# A Nanobody on the Helix and Strand of a Dynein Light Chain

The target is a dynein light chain from the fluke family Opisthorchiidae, a small subunit of the dynein motor complex. The binder is a nanobody. Residues in both are counted sequentially along the chains shown, not by an antibody numbering scheme.

Target sequence: MSEQNATVKVCDMNEQKKSKVVQLAQEAVSRFNSSKEIAGYLKTKLEEAYEGNWHCIVGRDFGSKISQEEGNFIFFYIGDRAFQMYKFG

Starting binder sequence: QVQLQESGGGLEQPGGSLRLSCATSGVISSLNNIGWYRQAPGKQRELVATFIRGSSPEYADFVEGRFTISRDNAKNTVYLQMNGLRPEDTAVYYCHALKFEESRETAKLYWGQGTQVTVSS

A model of the two together, with the target as the first chain:
């Protein structure tokens, strides 16, 4: 029995997209150890699932300032790793 | 806390069928996502099928209509009906769930211990 938490800090997605994105992130961390591989996997999966250009940032300590298409931003943690995903362009 | 217990794995011949069960200790309808992943020897864990609250079930492309996910809310159990089994379906199958807490800021992520499915070549 294993358990992890995800802590959502900022999100303007609907509940369906929010829970899909968090599940994809858990899948990514179960498959890859590097933040770059995790971000690459998530970008691919988001662009397969949803239209548009998606951007994924994964790491432990970063600042960011971005603009996104309304309804398409999330920032959350799994453990000490932060995930920022948004659609733009 | 949600506990997930898989059962129903075993040895089968190509073309055969198995039905996997995942019993949950909590109210299954309170889970945001619940479904199945698998991990074959030497491969990475991959999604098989999942319910996402408010959506139709999702299936991986390799399922090709052979597997069906279902659930019984009264029994707090999710099932994977596996038909047309192939040797490449040989893997450990894991139940997976996601539940957002009351605050909706925190989600709990759960894995079962897995059940072995082996399809002889």
């Amino acid at each position: 029995m294993s358990e992890q938490n995800a802590t959502v800090k900022v999100c303007d997605m609907n509940e369906q997209k929010k829970s899909k994105v968090v599940q994809l992130a858990q899948e990514a961390v179960s498959r890859f150890n590097s933040s770059k591989e995790i971000a690459g996997y998530l970008k691919t999966k988001l662009e397969e699932a949803y239209e548009g250009n998606w951007h994924c940032i994964v790491g432990r300590d970063f600042g960011s300032k971005i603009s996104q298409e309304e309804g398409n931003f999330i920032f959350f943690y799994i453990g000490d790793r932060a995930f920022q995903m948004y659609k733009f362009g | 806390q949600v506990q997930l217990q898989e059962s129903g794995g075993g040895l089968e011949q190509p073309g055969g069928s198995l039905r996997l069960s995942c019993a949950t200790s909590g109210v299954i309808s309170s889970l945001n996502n619940i479904g199945w992943y698998r991990q074959a020897p030497g491969k990475q864990r991959e999604l098989v099928a999942t319910f996402i609250r408010g959506s139709s079930p999702e299936y991986a492309d390799f399922v090709e209509g052979r597997f069906t996910i279902s659930r019984d809310n009264a029994k707090n159990t999710v099932y994977l009906q596996m038909n047309g089994l192939r040797p490449e379906d040989t893997a450990v199958y894991y139940c997976h769930a996601l539940k957002f807490e009351e605050s909706r800021e925190t989600a709990k992520l759960y894995w079962g211990q897995g059940t072995q499915v082996t399809v002889s070549s």

Both the complexes and the judgments of binding are computed from models; nothing here has been measured.

## The site

The nanobody sits on two neighboring features of the target: a helical face running from Glu15 to Arg31, and a strand from Asn5 to Val8. Polar and charged side chains dominate the helix, with Val22 as a hydrophobic spot among them. The strand offers its backbone, and binder residues 105, 107 and 109 in CDR3 form backbone hydrogen bonds with target Val8, Ala6 and Gln4. CDR1 and CDR2 reach the helix, where binder Asn33 bonds to Ser19 and Gln23, and binder Ile52 and Glu58 meet Lys20.

## CDR2 at Lys20 and the CDR3 edge

The first step is the mutation Glu58Val. In the parent sequence, here the starting binder, Glu58 in CDR2 forms a salt bridge with target Lys20. The Glu58Val variant is likely to bind the target far less avidly than the parent sequence, which therefore stays in place. Valine cannot carry the salt bridge, but its modeled position is too uncertain to show what replaces it, so the cause remains open.

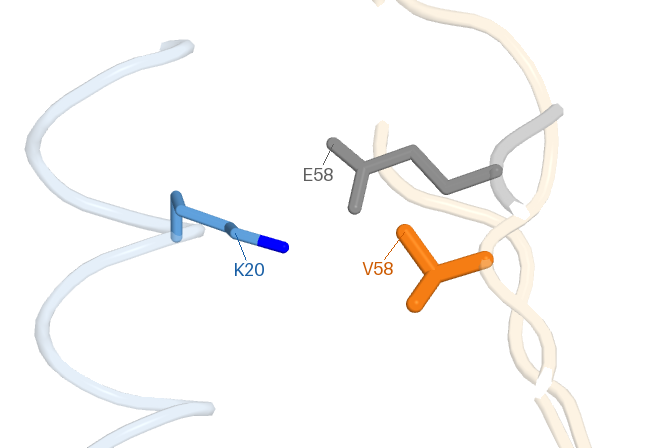
Glu58Val in CDR2, with the old side chain in gray, the new one in orange and target Lys20 in blue. These views use one predicted model apiece and draw its polar contacts as dashes; the discussion ignores those that don't recur across predictions.

The next step, Leu109Phe, falls near the end of CDR3. Leu109 shares a backbone hydrogen bond with target Gln4 and lies against Gln4 and Gln26. Predicted affinity for the Leu109Phe variant goes up by a wide margin, and the mutation is carried forward. Phe109 keeps the backbone bond and also touches Asn5, Ala6, Val22 and Ile78, while a salt bridge between binder Lys108 and target Glu3 disappears. The larger aromatic side chain probably helps by covering more of the target than leucine does.

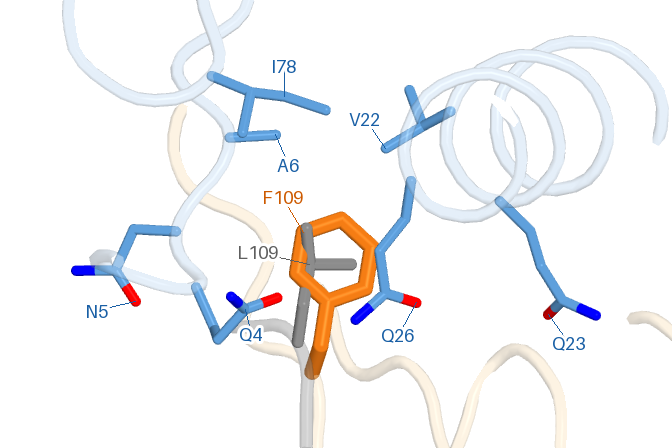
Leu109Phe in CDR3, near target residues Gln4, Asn5, Ala6, Val22, Gln26 and Ile78.

Leu98Lys comes next, also in CDR3. Leu98 rests against target Val22 and Gln23. The predicted grip of the Leu98Lys variant on the target loosens greatly, and the parent sequence is kept. The model gives Lys98 no dependable position, so no new contacts can be read. A charged side chain is probably a poor substitute for leucine beside Val22.

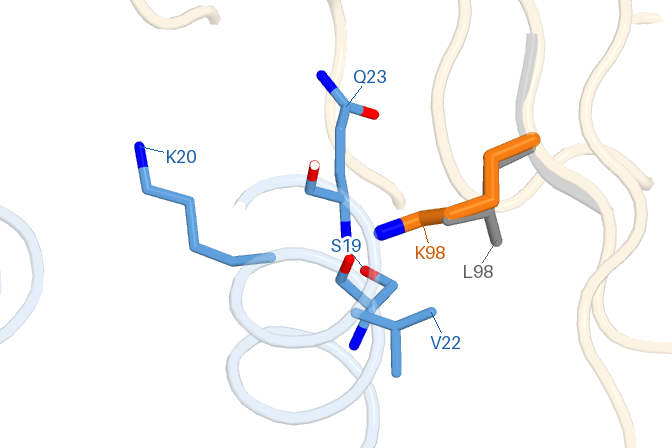
Leu98Lys laid onto the parent pose, near target residues Ser19, Lys20, Val22 and Gln23.

The following step combines Ile52Leu/Glu58Asp/Ala107Thr. Ile52 lies against target Gln16 and Lys20, Glu58 contacts Lys20 and pairs with its charge, and Ala107 shares a backbone hydrogen bond with Ala6. Assuming the binder acquires all three mutations, the complex is expected to be much less stable, and none is kept. None of the new side chains is placed with confidence, so the contacts neither explain the result nor show which mutation matters most.

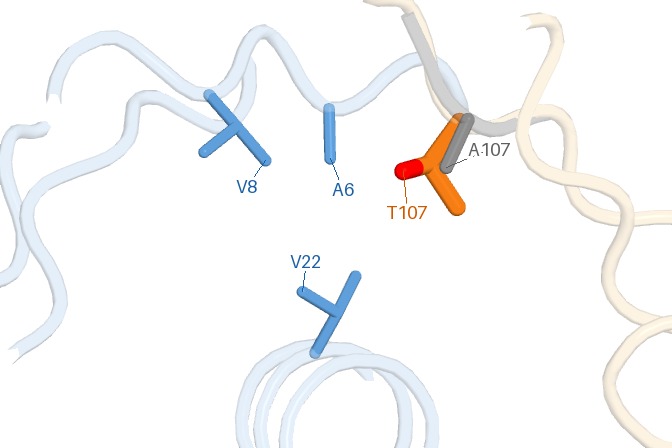
Ala107Thr laid onto the parent pose, near target residues Ala6, Val8 and Val22.

## CDR1 and the backbone-paired stretch

Leu31Ile moves to CDR1, where Leu31 has no steady contact with the target. Leu31Ile yields a binder that is predicted to grip the target more firmly than the parent sequence, and it becomes part of the new parent. Ile31 makes no steady contact either. A salt bridge does appear between binder Arg104 and target Glu15, but the contacts do not show how a change at position 31 would produce it.

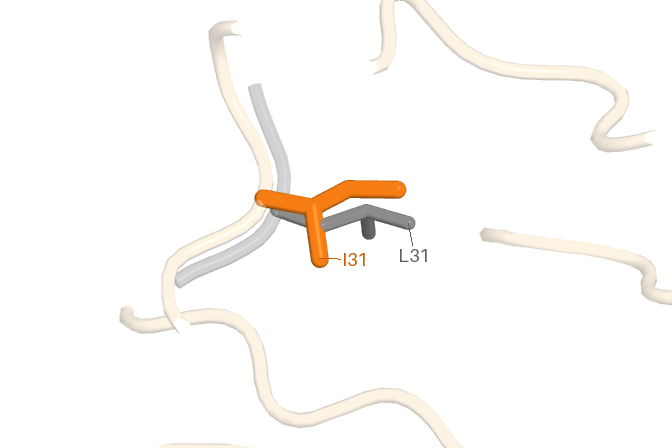
Leu31Ile in CDR1, where no target residue lies close enough to be drawn.

The next step joins Arg104Gly/Glu105Thr/Ala107Ile in CDR3. Arg104 now pairs with target Glu15, but also lies near the like charge of Lys18. Its backbone bonds to Lys18, while the backbones of Glu105 and Ala107 pair with Val8 and Ala6. With these three mutations, the binder is predicted to hold the target more firmly, and all three are carried forward. Every one of those backbone bonds survives. Ile107 adds contacts with Val8 and Val22, and binder Arg53 and Asn32 now engage Glu15. The added hydrophobic contact may contribute, although the three mutations cannot be separated.

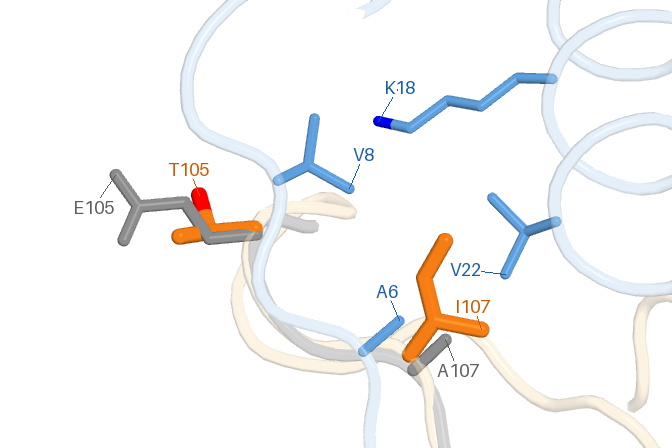
Glu105Thr and Ala107Ile in CDR3, near target residues Ala6, Val8, Lys18 and Val22.

Ile52Lys/Glu58Leu/Gly104His follows. Ile52 touches target Gln16 and Lys20, Glu58 pairs with Lys20, and the backbone of Gly104 bonds to Lys18. The triple variant is likely to bind the target far less avidly than the parent sequence, which is retained. His104 keeps the backbone bond, but Lys52 finds no steady contact and Leu58 only grazes Lys20. Binder Asn33 also loses its hydrogen bonds to Ser19. Placing a lysine near target Lys20 may cause repulsion, though its share of the loss is unknown.

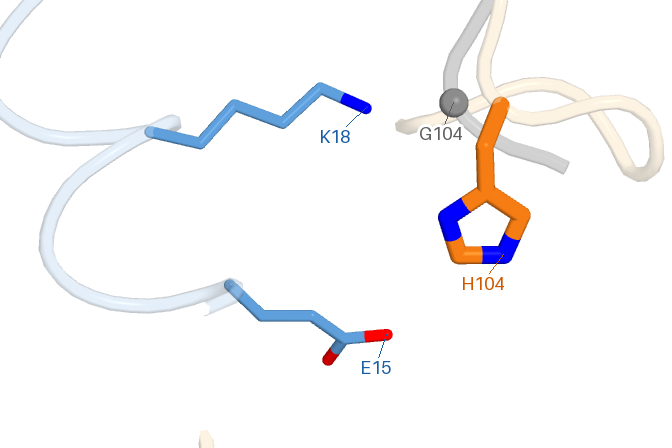
Gly104His in CDR3, near target residues Glu15 and Lys18.

## The helix face and position 109

Glu58Ile/Leu98Val/Phe100Asn spans CDR2 and CDR3. Glu58 pairs with target Lys20, Leu98 covers Ser19, Val22 and Gln23, and Phe100 lies against Glu15, Lys18 and Ser19. Predicted affinity for the triple variant goes down sharply, and the parent sequence stands. Ile58 still touches Lys20, but Val98 retains only Gln23, and Asn100 exchanges its broad contact for a hydrogen bond to Glu15. The smaller side chains at 98 and 100 probably cover the helix less well, but the step does not separate their effects.

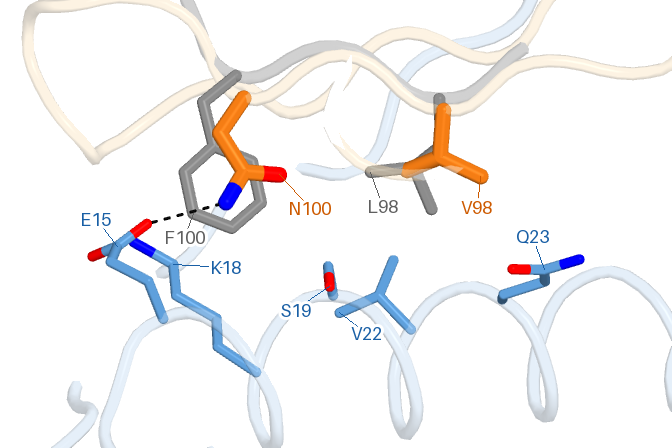
Leu98Val and Phe100Asn in CDR3, near target residues Glu15, Lys18, Ser19, Val22 and Gln23.

Phe109Ile returns to the position beside the strand. Phe109 bonds to Gln4 through its backbone and covers Gln4, Asn5, Ala6, Val22, Gln26 and Ile78. The predicted grip of the Phe109Ile variant loosens greatly, so phenylalanine stays. Ile109 touches only Gln4 and Gln26, and the backbone bond is gone. The narrower contact of the smaller side chain is one possible reason.

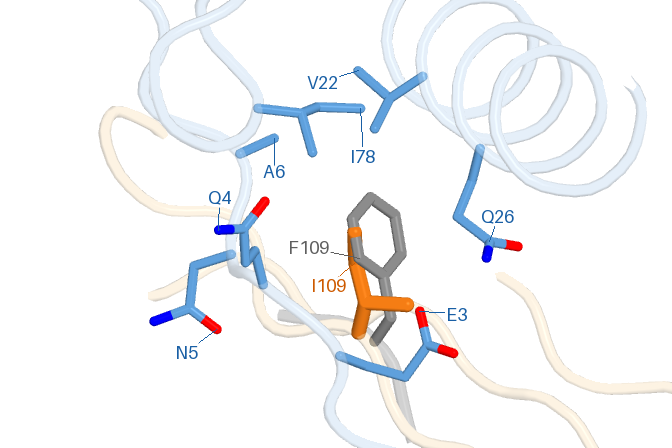
Phe109Ile in CDR3, near target residues Glu3, Gln4, Asn5, Ala6, Val22, Gln26 and Ile78.

Glu58Ile is now made alone. Glu58 touches target Lys20 and forms a salt bridge with it. Assuming the binder acquires Glu58Ile, the complex is expected to be about as stable as before, and the mutation is not carried forward. Ile58 gives up the salt bridge but still lies against Lys20, and that remaining contact may compensate. In this parent, then, the charge pair seems dispensable.

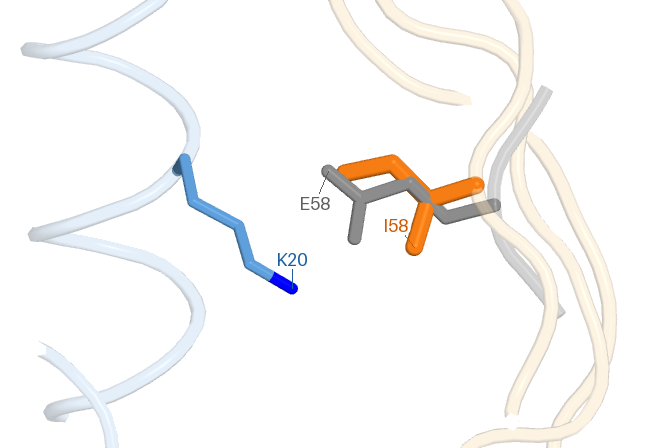
Glu58Ile in CDR2, beside target Lys20.

Ser103Asp concerns a CDR3 residue that only brushes target Lys18. Ser103Asp yields a binder that is predicted to grip the target about as firmly as the parent sequence, which remains unchanged. Asp103 makes no steady contact, and the neighboring backbone bond from Gly104 to Lys18 is lost. The small effect is plausible for a side chain with so little contact to lose.

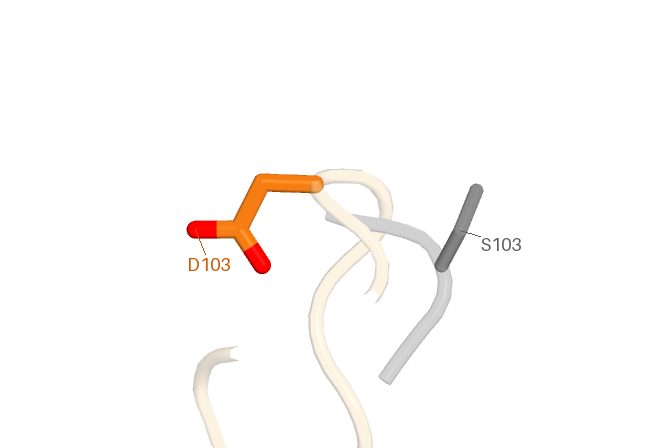
Ser103Asp in CDR3, with the old binder laid onto the new pose and no target residue close enough to be drawn.

Phe109Gly removes the whole side chain at a position that touches six target residues and pairs with Gln4. With Phe109Gly, the binder is predicted to hold the target about as firmly as before, and the parent sequence is kept. Gly109 merely skims Glu3, and the backbone bond is lost. Elsewhere, binder His96 gains a hydrogen bond to Glu3 and Arg53 a backbone bond to Gln16. The contacts do not explain why glycine is tolerated where isoleucine is not, so contact area alone is an incomplete account of this position.

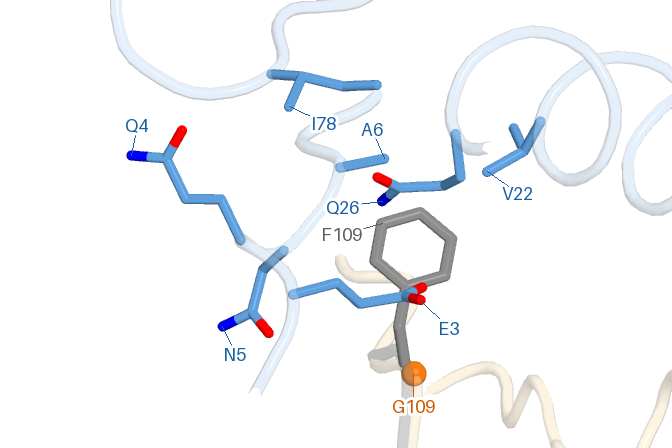
Phe109Gly in CDR3, near target residues Glu3, Gln4, Asn5, Ala6, Val22, Gln26 and Ile78.

## The hydrophobic stretch of CDR3

Phe100Leu/Ile107Phe/Phe109Arg alters three contact residues together. Phe100 covers target Glu15, Lys18 and Ser19; Ile107 touches Val8 and Val22; Phe109 spans the strand and helix. The triple variant is likely to bind the target less avidly than the parent sequence, which is retained. Phe107 keeps its contacts and adds Lys18 and Ser19, but Leu100 only grazes the helix and Arg109 reaches Gln26 alone. The reduced contact at 100 and 109 may outweigh the gain at 107.

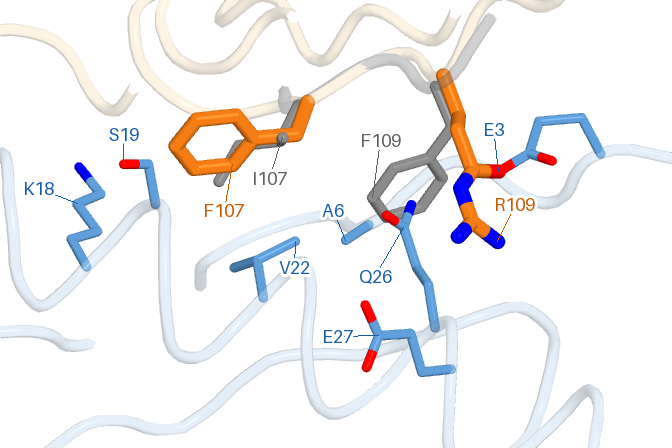
Ile107Phe and Phe109Arg in CDR3, near target residues Glu3, Ala6, Lys18, Ser19, Val22, Gln26 and Glu27.

Thr105Ile changes a residue joined to target Val8 through its backbone. Predicted affinity for the Thr105Ile variant stays about the same, and threonine remains. Ile105 preserves the backbone bond and adds no contact. The side chain probably matters little because the backbone does the work.

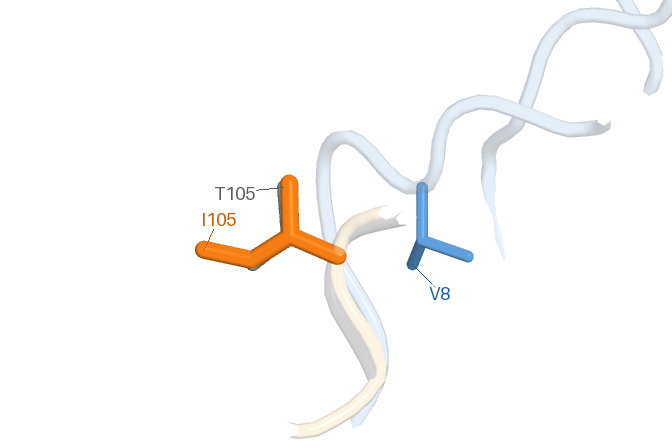
Thr105Ile in CDR3, beside target Val8.

Ser55Arg/Phe100Trp/Ile107Ala combines CDR2 and CDR3. Ser55 barely meets target Gln16, Phe100 lies on Glu15, Lys18 and Ser19, and Ile107 touches Val8 and Val22. The predicted grip of the triple variant loosens, and the parent sequence stays. Arg55 now rests on Gln16, and Trp100 reaches Val8 and Val22 and bonds to Ser19. Ala107, however, keeps only its backbone bond to Ala6. Losing the larger hydrophobic side chain at 107 may contribute, but the mutations are not isolated.

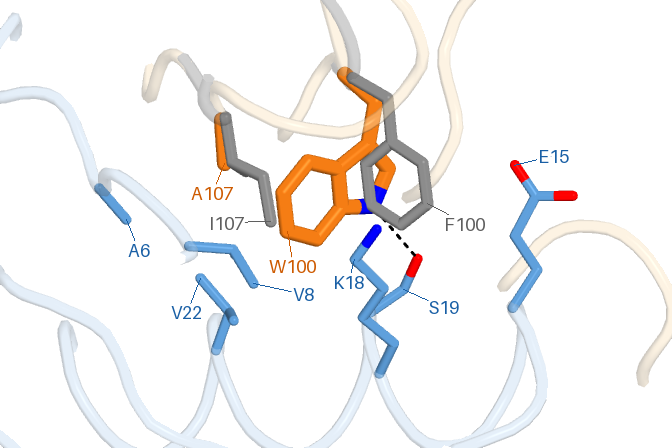
Phe100Trp and Ile107Ala in CDR3, near target residues Ala6, Val8, Glu15, Lys18, Ser19 and Val22.

His96Tyr lies at the start of CDR3, where His96 touches target Gln23 and Gln26 and hydrogen-bonds to Gln26. Assuming the binder acquires His96Tyr, the complex is expected to be about as stable as before, and histidine is kept. Tyr96 retains Gln23 but loses Gln26. The aromatic contact with Gln23 may be enough to preserve the predicted grip.

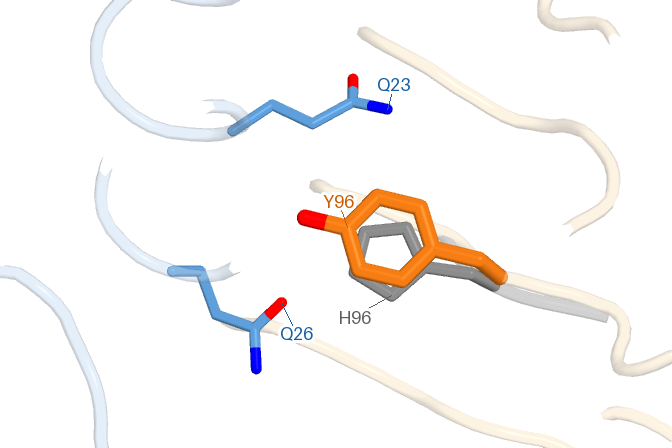
His96Tyr in CDR3, near target residues Gln23 and Gln26.

The best predicted design is therefore the parent sequence carrying Leu31Ile/Arg104Gly/Glu105Thr/Ala107Ile/Leu109Phe. Its predicted advantage over the starting binder is large.

Final binder sequence: QVQLQESGGGLEQPGGSLRLSCATSGVISSINNIGWYRQAPGKQRELVATFIRGSSPEYADFVEGRFTISRDNAKNTVYLQMNGLRPEDTAVYYCHALKFEESGTTIKFYWGQGTQVTVSS

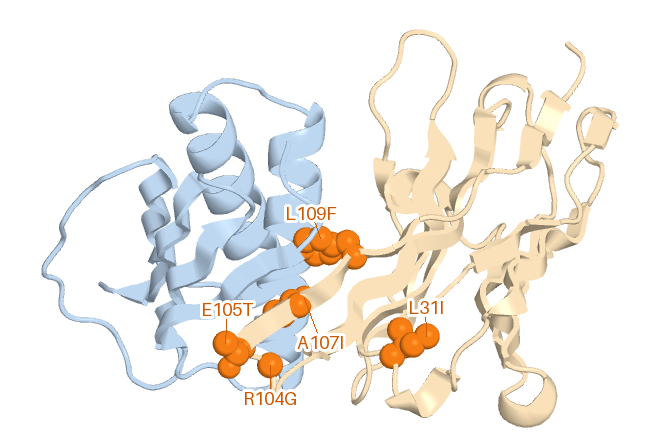
The complete final complex, with the target in pale blue, the binder in pale orange and the side chains that differ from the start shown as orange spheres.

## What this target wants from a binder

The predictions favor a CDR3 that pairs its backbone with the target strand at 105, 107 and 109 while its hydrophobic side chains cover the nearby helix. At 109, phenylalanine is favored over leucine and isoleucine, but the tolerance of glycine warns against a simple rule of size. Leucine suits 98, where lysine alone is strongly disfavored. Phenylalanine at 100 and isoleucine at 107 are reasonable choices, although their replacements were tried only in combinations.

Position 105 accepts threonine or isoleucine, 96 accepts histidine or tyrosine, and 103 accepts serine or aspartate. At 58, glutamate can pair with Lys20, yet isoleucine does about as well in the final design; valine fared far worse in the starting one. Isoleucine at 52 is the safer choice, and a lysine there, close to Lys20, is best avoided, though that advice rests on a combined step. Glycine at 104 belongs to a favorable combination, so its own share is unknown.